The surface this nanobody covers is a patch of β-strands and adjoining loops, where aliphatic and aromatic side chains lie among polar and charged ones. It belongs to a bacterial protein containing a yeast cell wall synthesis Kre9/Knh1-like N-terminal domain.

Target sequence: MTIKKIALLIMLTLALQAGDSYIRIEFPNGGEVLQTGSQVRIQWRSLGANGNVAILLFKSGEQYAIIAESTPNSGAYEWKITAAMPDSGQYRLRICLLKDLRVNDFSDRDFAIKK

Starting nanobody: QVQLVESGGGLVQPGGSLRLSCAASGSIFLLYTLGWYRQAPGKQRELVAHISGGGSTNYADSVKGRFTISRDNAKNTVYLQMNSLKPEDTAVYYCNEKAIILNDDDDDSARRKESWGQGTQVTVSS

Co-folded model of the target and the binder:
């Protein structure tokens, strides 16, 4: 095992020991325009976050609905956007680890859902 | 199975105070809008207060300035602080949780998930 492989393993171990389990939303993460009635793939990455997640939808800064109450932390979720979804440019997602709700992420910026 | 258990009801004189608590098992309150409702004899159940997962609150006009709803997500508990109680506040008080669920196959109506406690009696009397 080379010195570079040992250093990489040490860096990964130190990141986990720093207690920084995380979730990071990748899509939608801001600036997208999604269409009502379409199906999109919500995507995220995580580290040290074992167990199921919840996926929440925010509209205009307030929690609006639950997209998934509990789903595997697989990094992807297929979301069918109902045709009745209100038009808005001020949607955000939040993804929370159910075993430890302090491990969560909001989308970085607003995204739009329109007809 | 979700169970909501209210406590803190009782008999109190006009002008007095009570604090209601509602604890949940089988549910994670963070994900839901939480509410207190009340029903007096011969009357329909009415909203008293609710608090969203994001912390936004709403109160019935009859209780504004006297009642405060709050939540403690770490204890999975919602509270109703009731001050300046009046005889007309006499009722059975119910805790409730609800959400709109978007991943339902029923596209014509939002699926509503809702659970209720069994209630706690509040009596305001001389």
């Amino acid at each position: 095992m080379t010195i570079k492989k040992i250093a990489l393993l040490i860096m990964l171990t130190l990141a986990l020991q720093a207690g920084d389990s995380y979730i990071r939303i990748e899509f939608p993460n801001g600036g997208e325009v999604l269409q009502t009635g379409s199906q999109v793939r919500i995507q995220w990455r995580s580290l040290g976050a074992n167990g199921n997640v919840a996926i929440l939808l925010f509209k205009s800064g307030e929690q609006y609905a639950i997209i998934a109450e509990s789903t595997p932390n697989s990094g992807a979720y297929e979301w069918k956007i109902t045709a009745a979804m209100p038009d808005s440019g001020q949607y955000r997602l939040r993804i929370c680890l159910l075993k430890d709700l302090r491990v969560n992420d909001f989308s970085d910026r607003d995204f739009a859902i329109k007809k | 199975q979700v169970q909501l258990v209210e406590s803190g009801g009782g008999l109190v004189q006009p002008g007095g105070s009570l604090r209601l608590s509602c604890a949940a098992s089988g549910s994670i309150f963070l994900l839901y809008t939480l509410g207190w409702y009340r029903q007096a004899p011969g009357k329909q159940r009415e909203l008293v207060a609710h608090i969203s997962g994001g912390g936004s609150t709403n109160y019935a006009d009859s209780v504004k300035g006297r009642f405060t709803i709050s939540r403690d997500n770490a204890k999975n508990t919602v509270y109703l602080q009731m001050n300046s109680l009046k005889p007309e506040d006499t009722a059975v008080y119910y805790c409730n949780e609800k959400a709109i669920i978007l991943n339902d196959d029923d596209d014509d109506s939002a699926r509503r998930k809702e659970s209720w406690g069994q209630g706690t009696q509040v009596t305001v009397s001389s």

Residues are numbered sequentially along each chain, not by an antibody scheme. Every structure and outcome here comes from computation, with no assay behind it.

The first step, Tyr32→Ala with Asn103→Ser, is predicted to reduce affinity relative to the starting design. In CDR1, Tyr32 rests on target Ile66 and hydrogen-bonds to target Glu69; in CDR3, Asn103 lies against target Ile67. Neither shorter side chain holds a steady contact, and the binder shifts. The starting design stays.

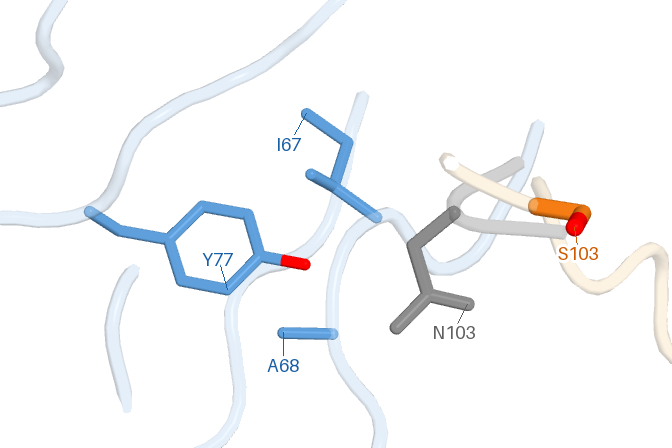
Asn103→Ser beside target Ile67 and Tyr77, with the old side chain gray, the new one orange and target residues blue. Throughout, dashed lines are the polar contacts of just the one model drawn; a bond that most other predictions lack is treated as absent in the text.

With Leu31→Tyr and Ile101→His, the modelled complex is far less tight than the starting one. In CDR1, Tyr31 keeps target Leu56 and trades Ala54 for Arg94, Cys96 and Leu101. In CDR3, His101 keeps target Ile66 but leaves Glu69, which also loses its salt bridge to binder Lys113. The new contacts apparently do not compensate.

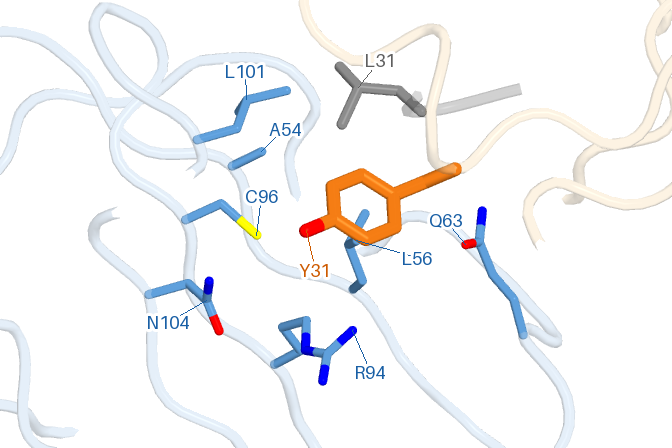
Leu31→Tyr among target Ala54, Leu56, Arg94, Cys96 and Leu101.

For Leu31→Met with Tyr32→Phe, the prediction is much worse binding. Met31 touches target Leu56, Gln63 and Ile66 but misses Ala54. Phe32 still covers target Ile66, yet has no hydroxyl to offer Glu69. That missing hydrogen bond is a plausible cost, though it cannot be separated from the effect of methionine.

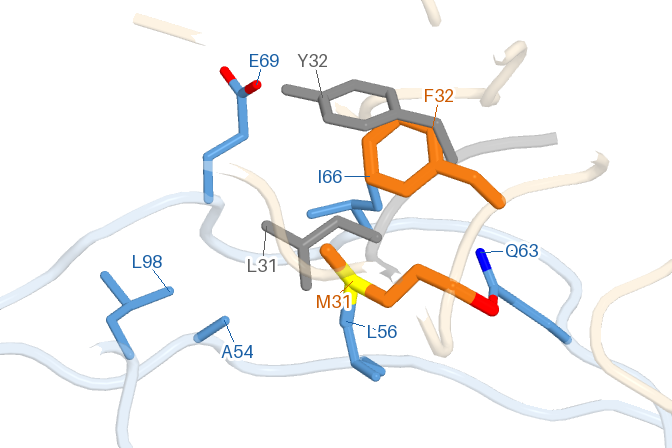
Leu31→Met and Tyr32→Phe near target Ala54, Leu56, Ile66 and Glu69.

Ile28→Asn with Leu102→Tyr is predicted to reduce affinity sharply. Binder position 28, in CDR1, gives up its hydrophobic contact with target Leu98 and Leu101. In CDR3, Leu102 sits among target Ala65, Ile67 and Met85; tyrosine loses Ile67 while reaching target Thr82 and hydrogen-bonding to Tyr64. The ring may be a poor shape for this nonpolar site.

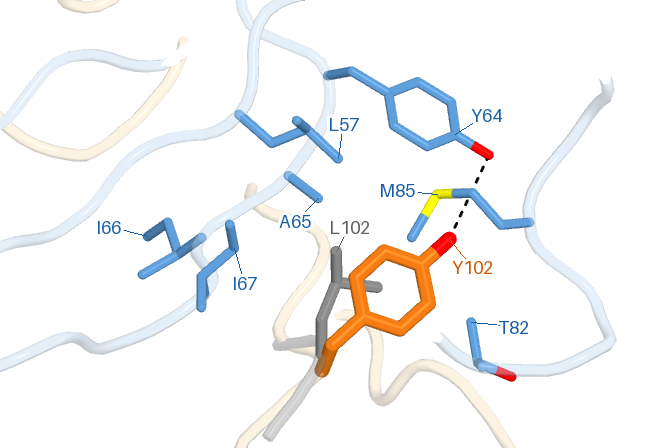
Leu102→Tyr among target Tyr64, Ala65, Ile67, Thr82 and Met85.

The complex carrying Leu31→Lys and Ile101→Asn is computed to be far weaker than the starting one. No reliable binding arrangement emerges, so there are no new contacts to interpret. The original side chains cover target Ala54, Leu56 and Ile66, where charged or polar groups would presumably be costly to bury.

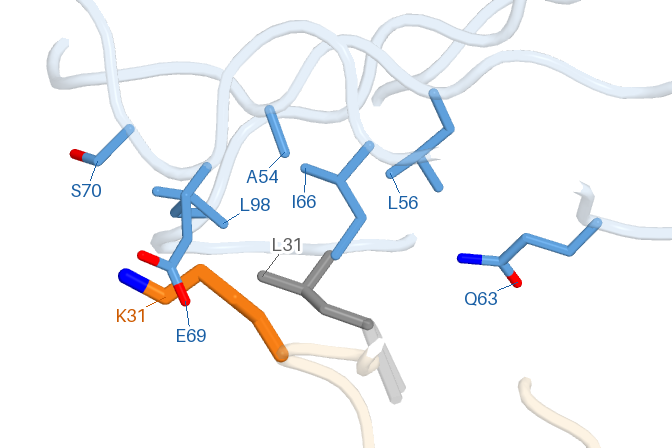
Leu31→Lys with target Ala54, Leu56, Gln63 and Ile66.

For Gly53→Ser with Leu102→Arg, the expectation is much worse binding. Gly53, in CDR2, only grazes target Gln63, whereas Leu102 has hydrophobic neighbours ill suited to a charge. Arginine is therefore the likelier cause, but the variant cannot be placed on the target with confidence. The starting design remains the best design so far.

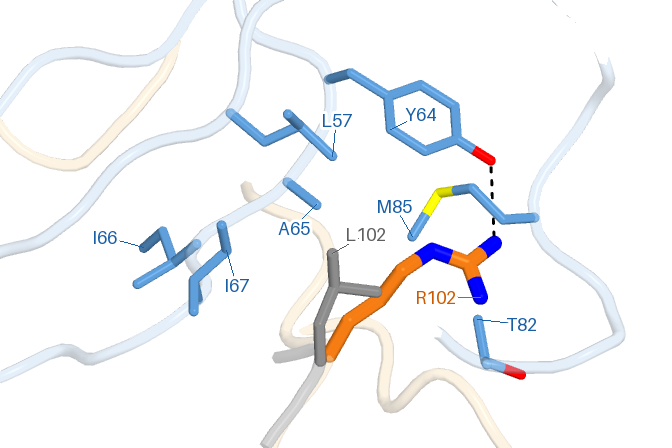
Leu102→Arg with target Leu57, Ala65, Ile67 and Met85.

Gly53→Pro with Ile100→Leu is predicted to enhance affinity. The proline ring settles against target Gln63. In CDR3, Leu100 retains the contact with target Ala65 and the main-chain hydrogen bond to Ile66, and adds Tyr64, perhaps because leucine branches farther from the backbone. Binder Leu102 also reaches target Trp79. Either replacement could supply the gain, and both are carried forward.

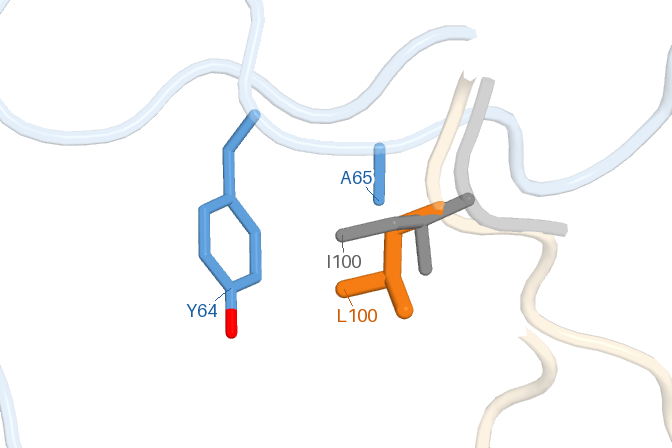
Ile100→Leu beside target Tyr64 and Ala65.

With Ile28→Asn and Ile101→Arg, the modelled complex is less tight than this new best design. Asn28 leaves target Leu98 to hydrogen-bond with Glu69, and Arg101 exchanges packing on target Ile66 and Glu69 for a salt bridge to that same glutamate. Binder Asp107 loses its bridge to target Lys80. The new polar bonds, which compete with water, may not repay the lost packing.

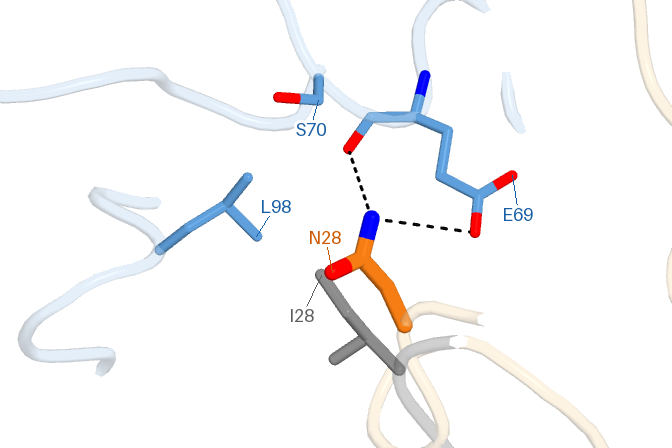
Ile28→Asn near target Glu69, Ser70 and Leu98.

For Ile101→Arg with Asn103→Asp, the prediction is much worse binding. Here arginine merely brushes target Ile66 and Glu69. Asp103, replacing a residue with no stable contact in this design, scarcely reaches target Thr82. The salt bridges to target Glu69 and Lys80 and the contact with Trp79 disappear, with little gained in return.

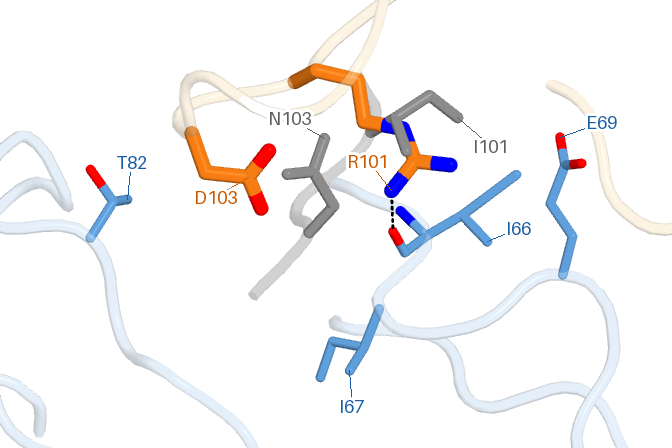
Ile101→Arg and Asn103→Asp near target Ile66, Ile67, Glu69 and Thr82.

Leu31→Phe with Pro53→Ile is predicted to reduce affinity. Phe31 keeps leucine's partners and adds target Cys96, Leu98 and Leu101, while Ile53 meets target Gln63 as proline does. These local contacts do not explain the decline, though losses farther away, at target Trp79 and Lys80, may contribute.

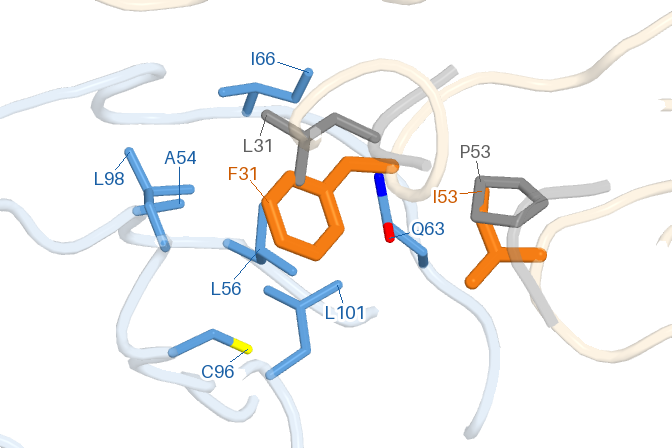
Leu31→Phe and Pro53→Ile among target Leu56, Gln63, Cys96, Leu98 and Leu101.

The complex carrying Tyr32→Val and Ser109→Ala is computed to be weaker than that of the best design so far. Valine loses tyrosine's hold on target Ile66 and Glu69, and binder Ala99 and Leu100 part from target Ile66 and Tyr64, respectively. In CDR3, Ala109 exchanges a glancing contact with target Thr82 for packing on Ala84, and the loop's salt bridges rearrange. As with alanine, a small residue at 32 seems to leave target Ile66 poorly covered.

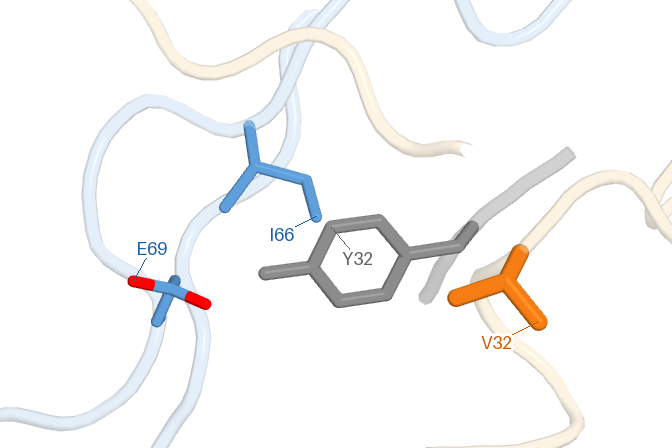
Tyr32→Val beside target Ile66 and Glu69.

For Leu30→Phe with Leu102→Ile, the expectation is better binding. In CDR1, Phe30 spans target Leu98 and Leu101, where leucine reaches only the latter. Ile102 preserves its predecessor's contacts and adds target Leu57. Next to it, binder Asn103 gains packing on target Ile67 and a hydrogen bond to Tyr77. A fuller hydrophobic fit plausibly outweighs the losses, which include binder Tyr32's packing on target Ile66. Both replacements are carried forward and share the credit.

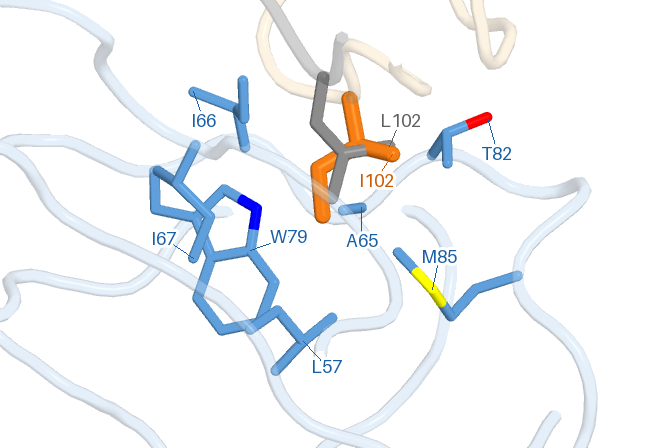
Leu102→Ile among target Leu57, Ala65, Ile67, Trp79 and Met85.

Tyr32→His with Pro53→Leu, compared with the updated design, is predicted to reduce affinity sharply. The shorter histidine loses the hydrogen bond to target Glu69 and only skims the surface. Leu53 has a backbone hydrogen bond to target Gln63 in place of proline's packing. Target Ile66 and Leu57 also lose contacts, suggesting a wider loosening.

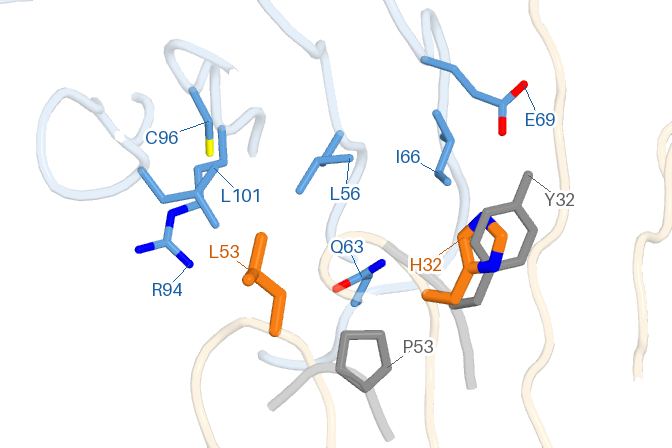
Tyr32→His and Pro53→Leu near target Leu56, Gln63, Ile66 and Glu69.

With Ile28→Asn and Asn103→Asp, the modelled complex is about as tight as before. Asn28 largely withdraws from target Glu69 and Leu98. Asp103 sheds asparagine's packing but keeps a hydrogen bond to target Tyr77, and binder Phe30, Tyr32 and Ile101 gain contacts. This tolerance hints that the partner replacements mattered more in earlier steps containing Asn28 or Asp103, although the backgrounds differ. The pair is not adopted.

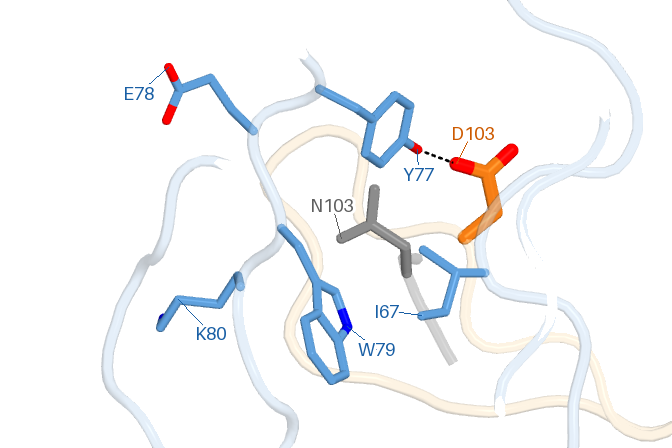
Asn103→Asp beside target Ile67, Tyr77, Trp79 and Lys80.

For Phe30→Trp with Leu100→Lys, the prediction is worse binding. Trp30 extends to target Leu56 and Cys96, and Lys100 keeps leucine's contacts while adding a hydrogen bond to target Tyr64. However, binder Ile28 loses target Glu69, and binder Leu31 loses target Ala54. Crowding by the indole or partial burial of the lysine could be responsible; the contacts do not decide.

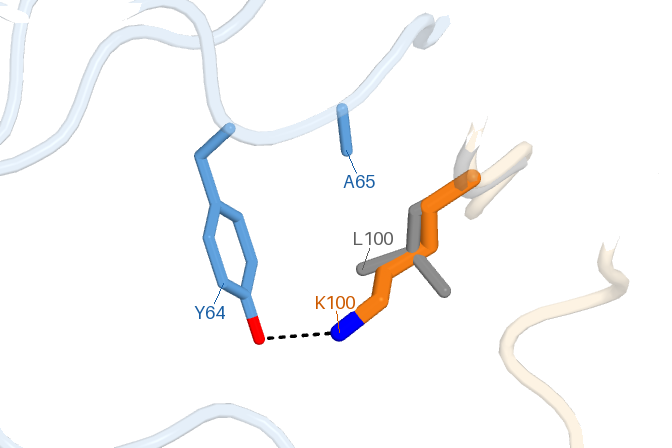
Leu100→Lys beside target Tyr64 and Ala65.

Ile28→Thr with Ala99→Phe is predicted to reduce affinity greatly. Thr28 still meets target Glu69 and Leu98, and Phe99, in CDR3, still meets target Ile66. But binder Ile101 comes away from that isoleucine, and binder Ile102 from target Leu57 and Trp79, as though the bulky ring were lifting the loop. Neither replacement is kept.

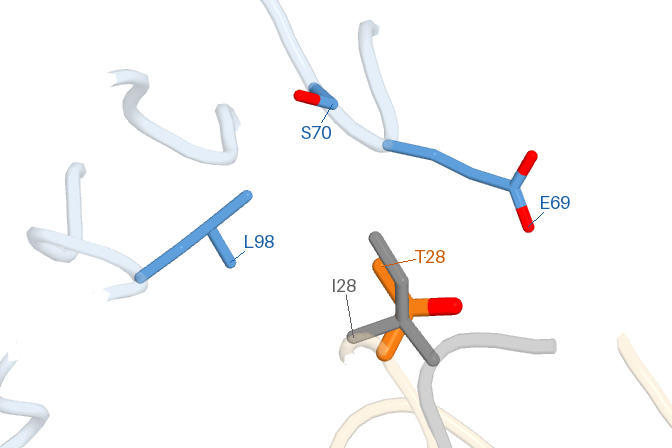
Ile28→Thr near target Glu69, Ser70 and Leu98.

The best design overall carries Leu30→Phe, Gly53→Pro, Ile100→Leu and Leu102→Ile. It is predicted to bind far better than the starting nanobody, and its interface is modelled with confidence.

Final sequence: QVQLVESGGGLVQPGGSLRLSCAASGSIFFLYTLGWYRQAPGKQRELVAHISPGGSTNYADSVKGRFTISRDNAKNTVYLQMNSLKPEDTAVYYCNEKALIINDDDDDSARRKESWGQGTQVTVSS

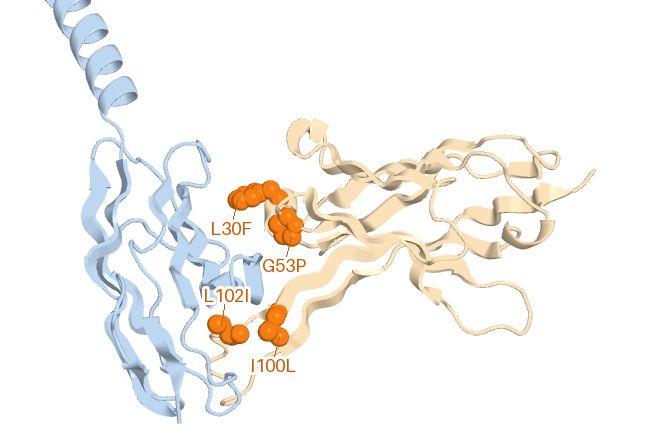
The whole final complex, with the target pale blue, the binder pale orange and the side chains that differ from the start as orange spheres.

On this target, the predictions favor a CDR3 whose backbone pairs with target Ile66 through binder positions 100 and 102, supported by aliphatic side chains. These are a small alanine at 99 and isoleucine at 101 over target Ile66, leucine at 100 against target Tyr64 and Ala65, and isoleucine at 102 among target Leu57, Ile67, Trp79 and Met85. Around this core they favor phenylalanine at 30 across target Leu98 and Leu101, leucine at 31 on target Ala54 and Leu56, and proline at 53 against target Gln63. Binder Tyr32 and Lys113 supply the polar partners for target Glu69, while binder positions 28 and 103 appear more forgiving.

Because the replacements come in pairs, each single-position preference is an inference. With that limit, the predictions argue against removing the binder's Tyr32, placing charged or polar side chains at 31 or 100 through 102, and putting aromatic rings at 31, 99 or 102. They generally favor added packing that leaves the CDR3 core seated over new hydrogen bonds or salt bridges made at its expense.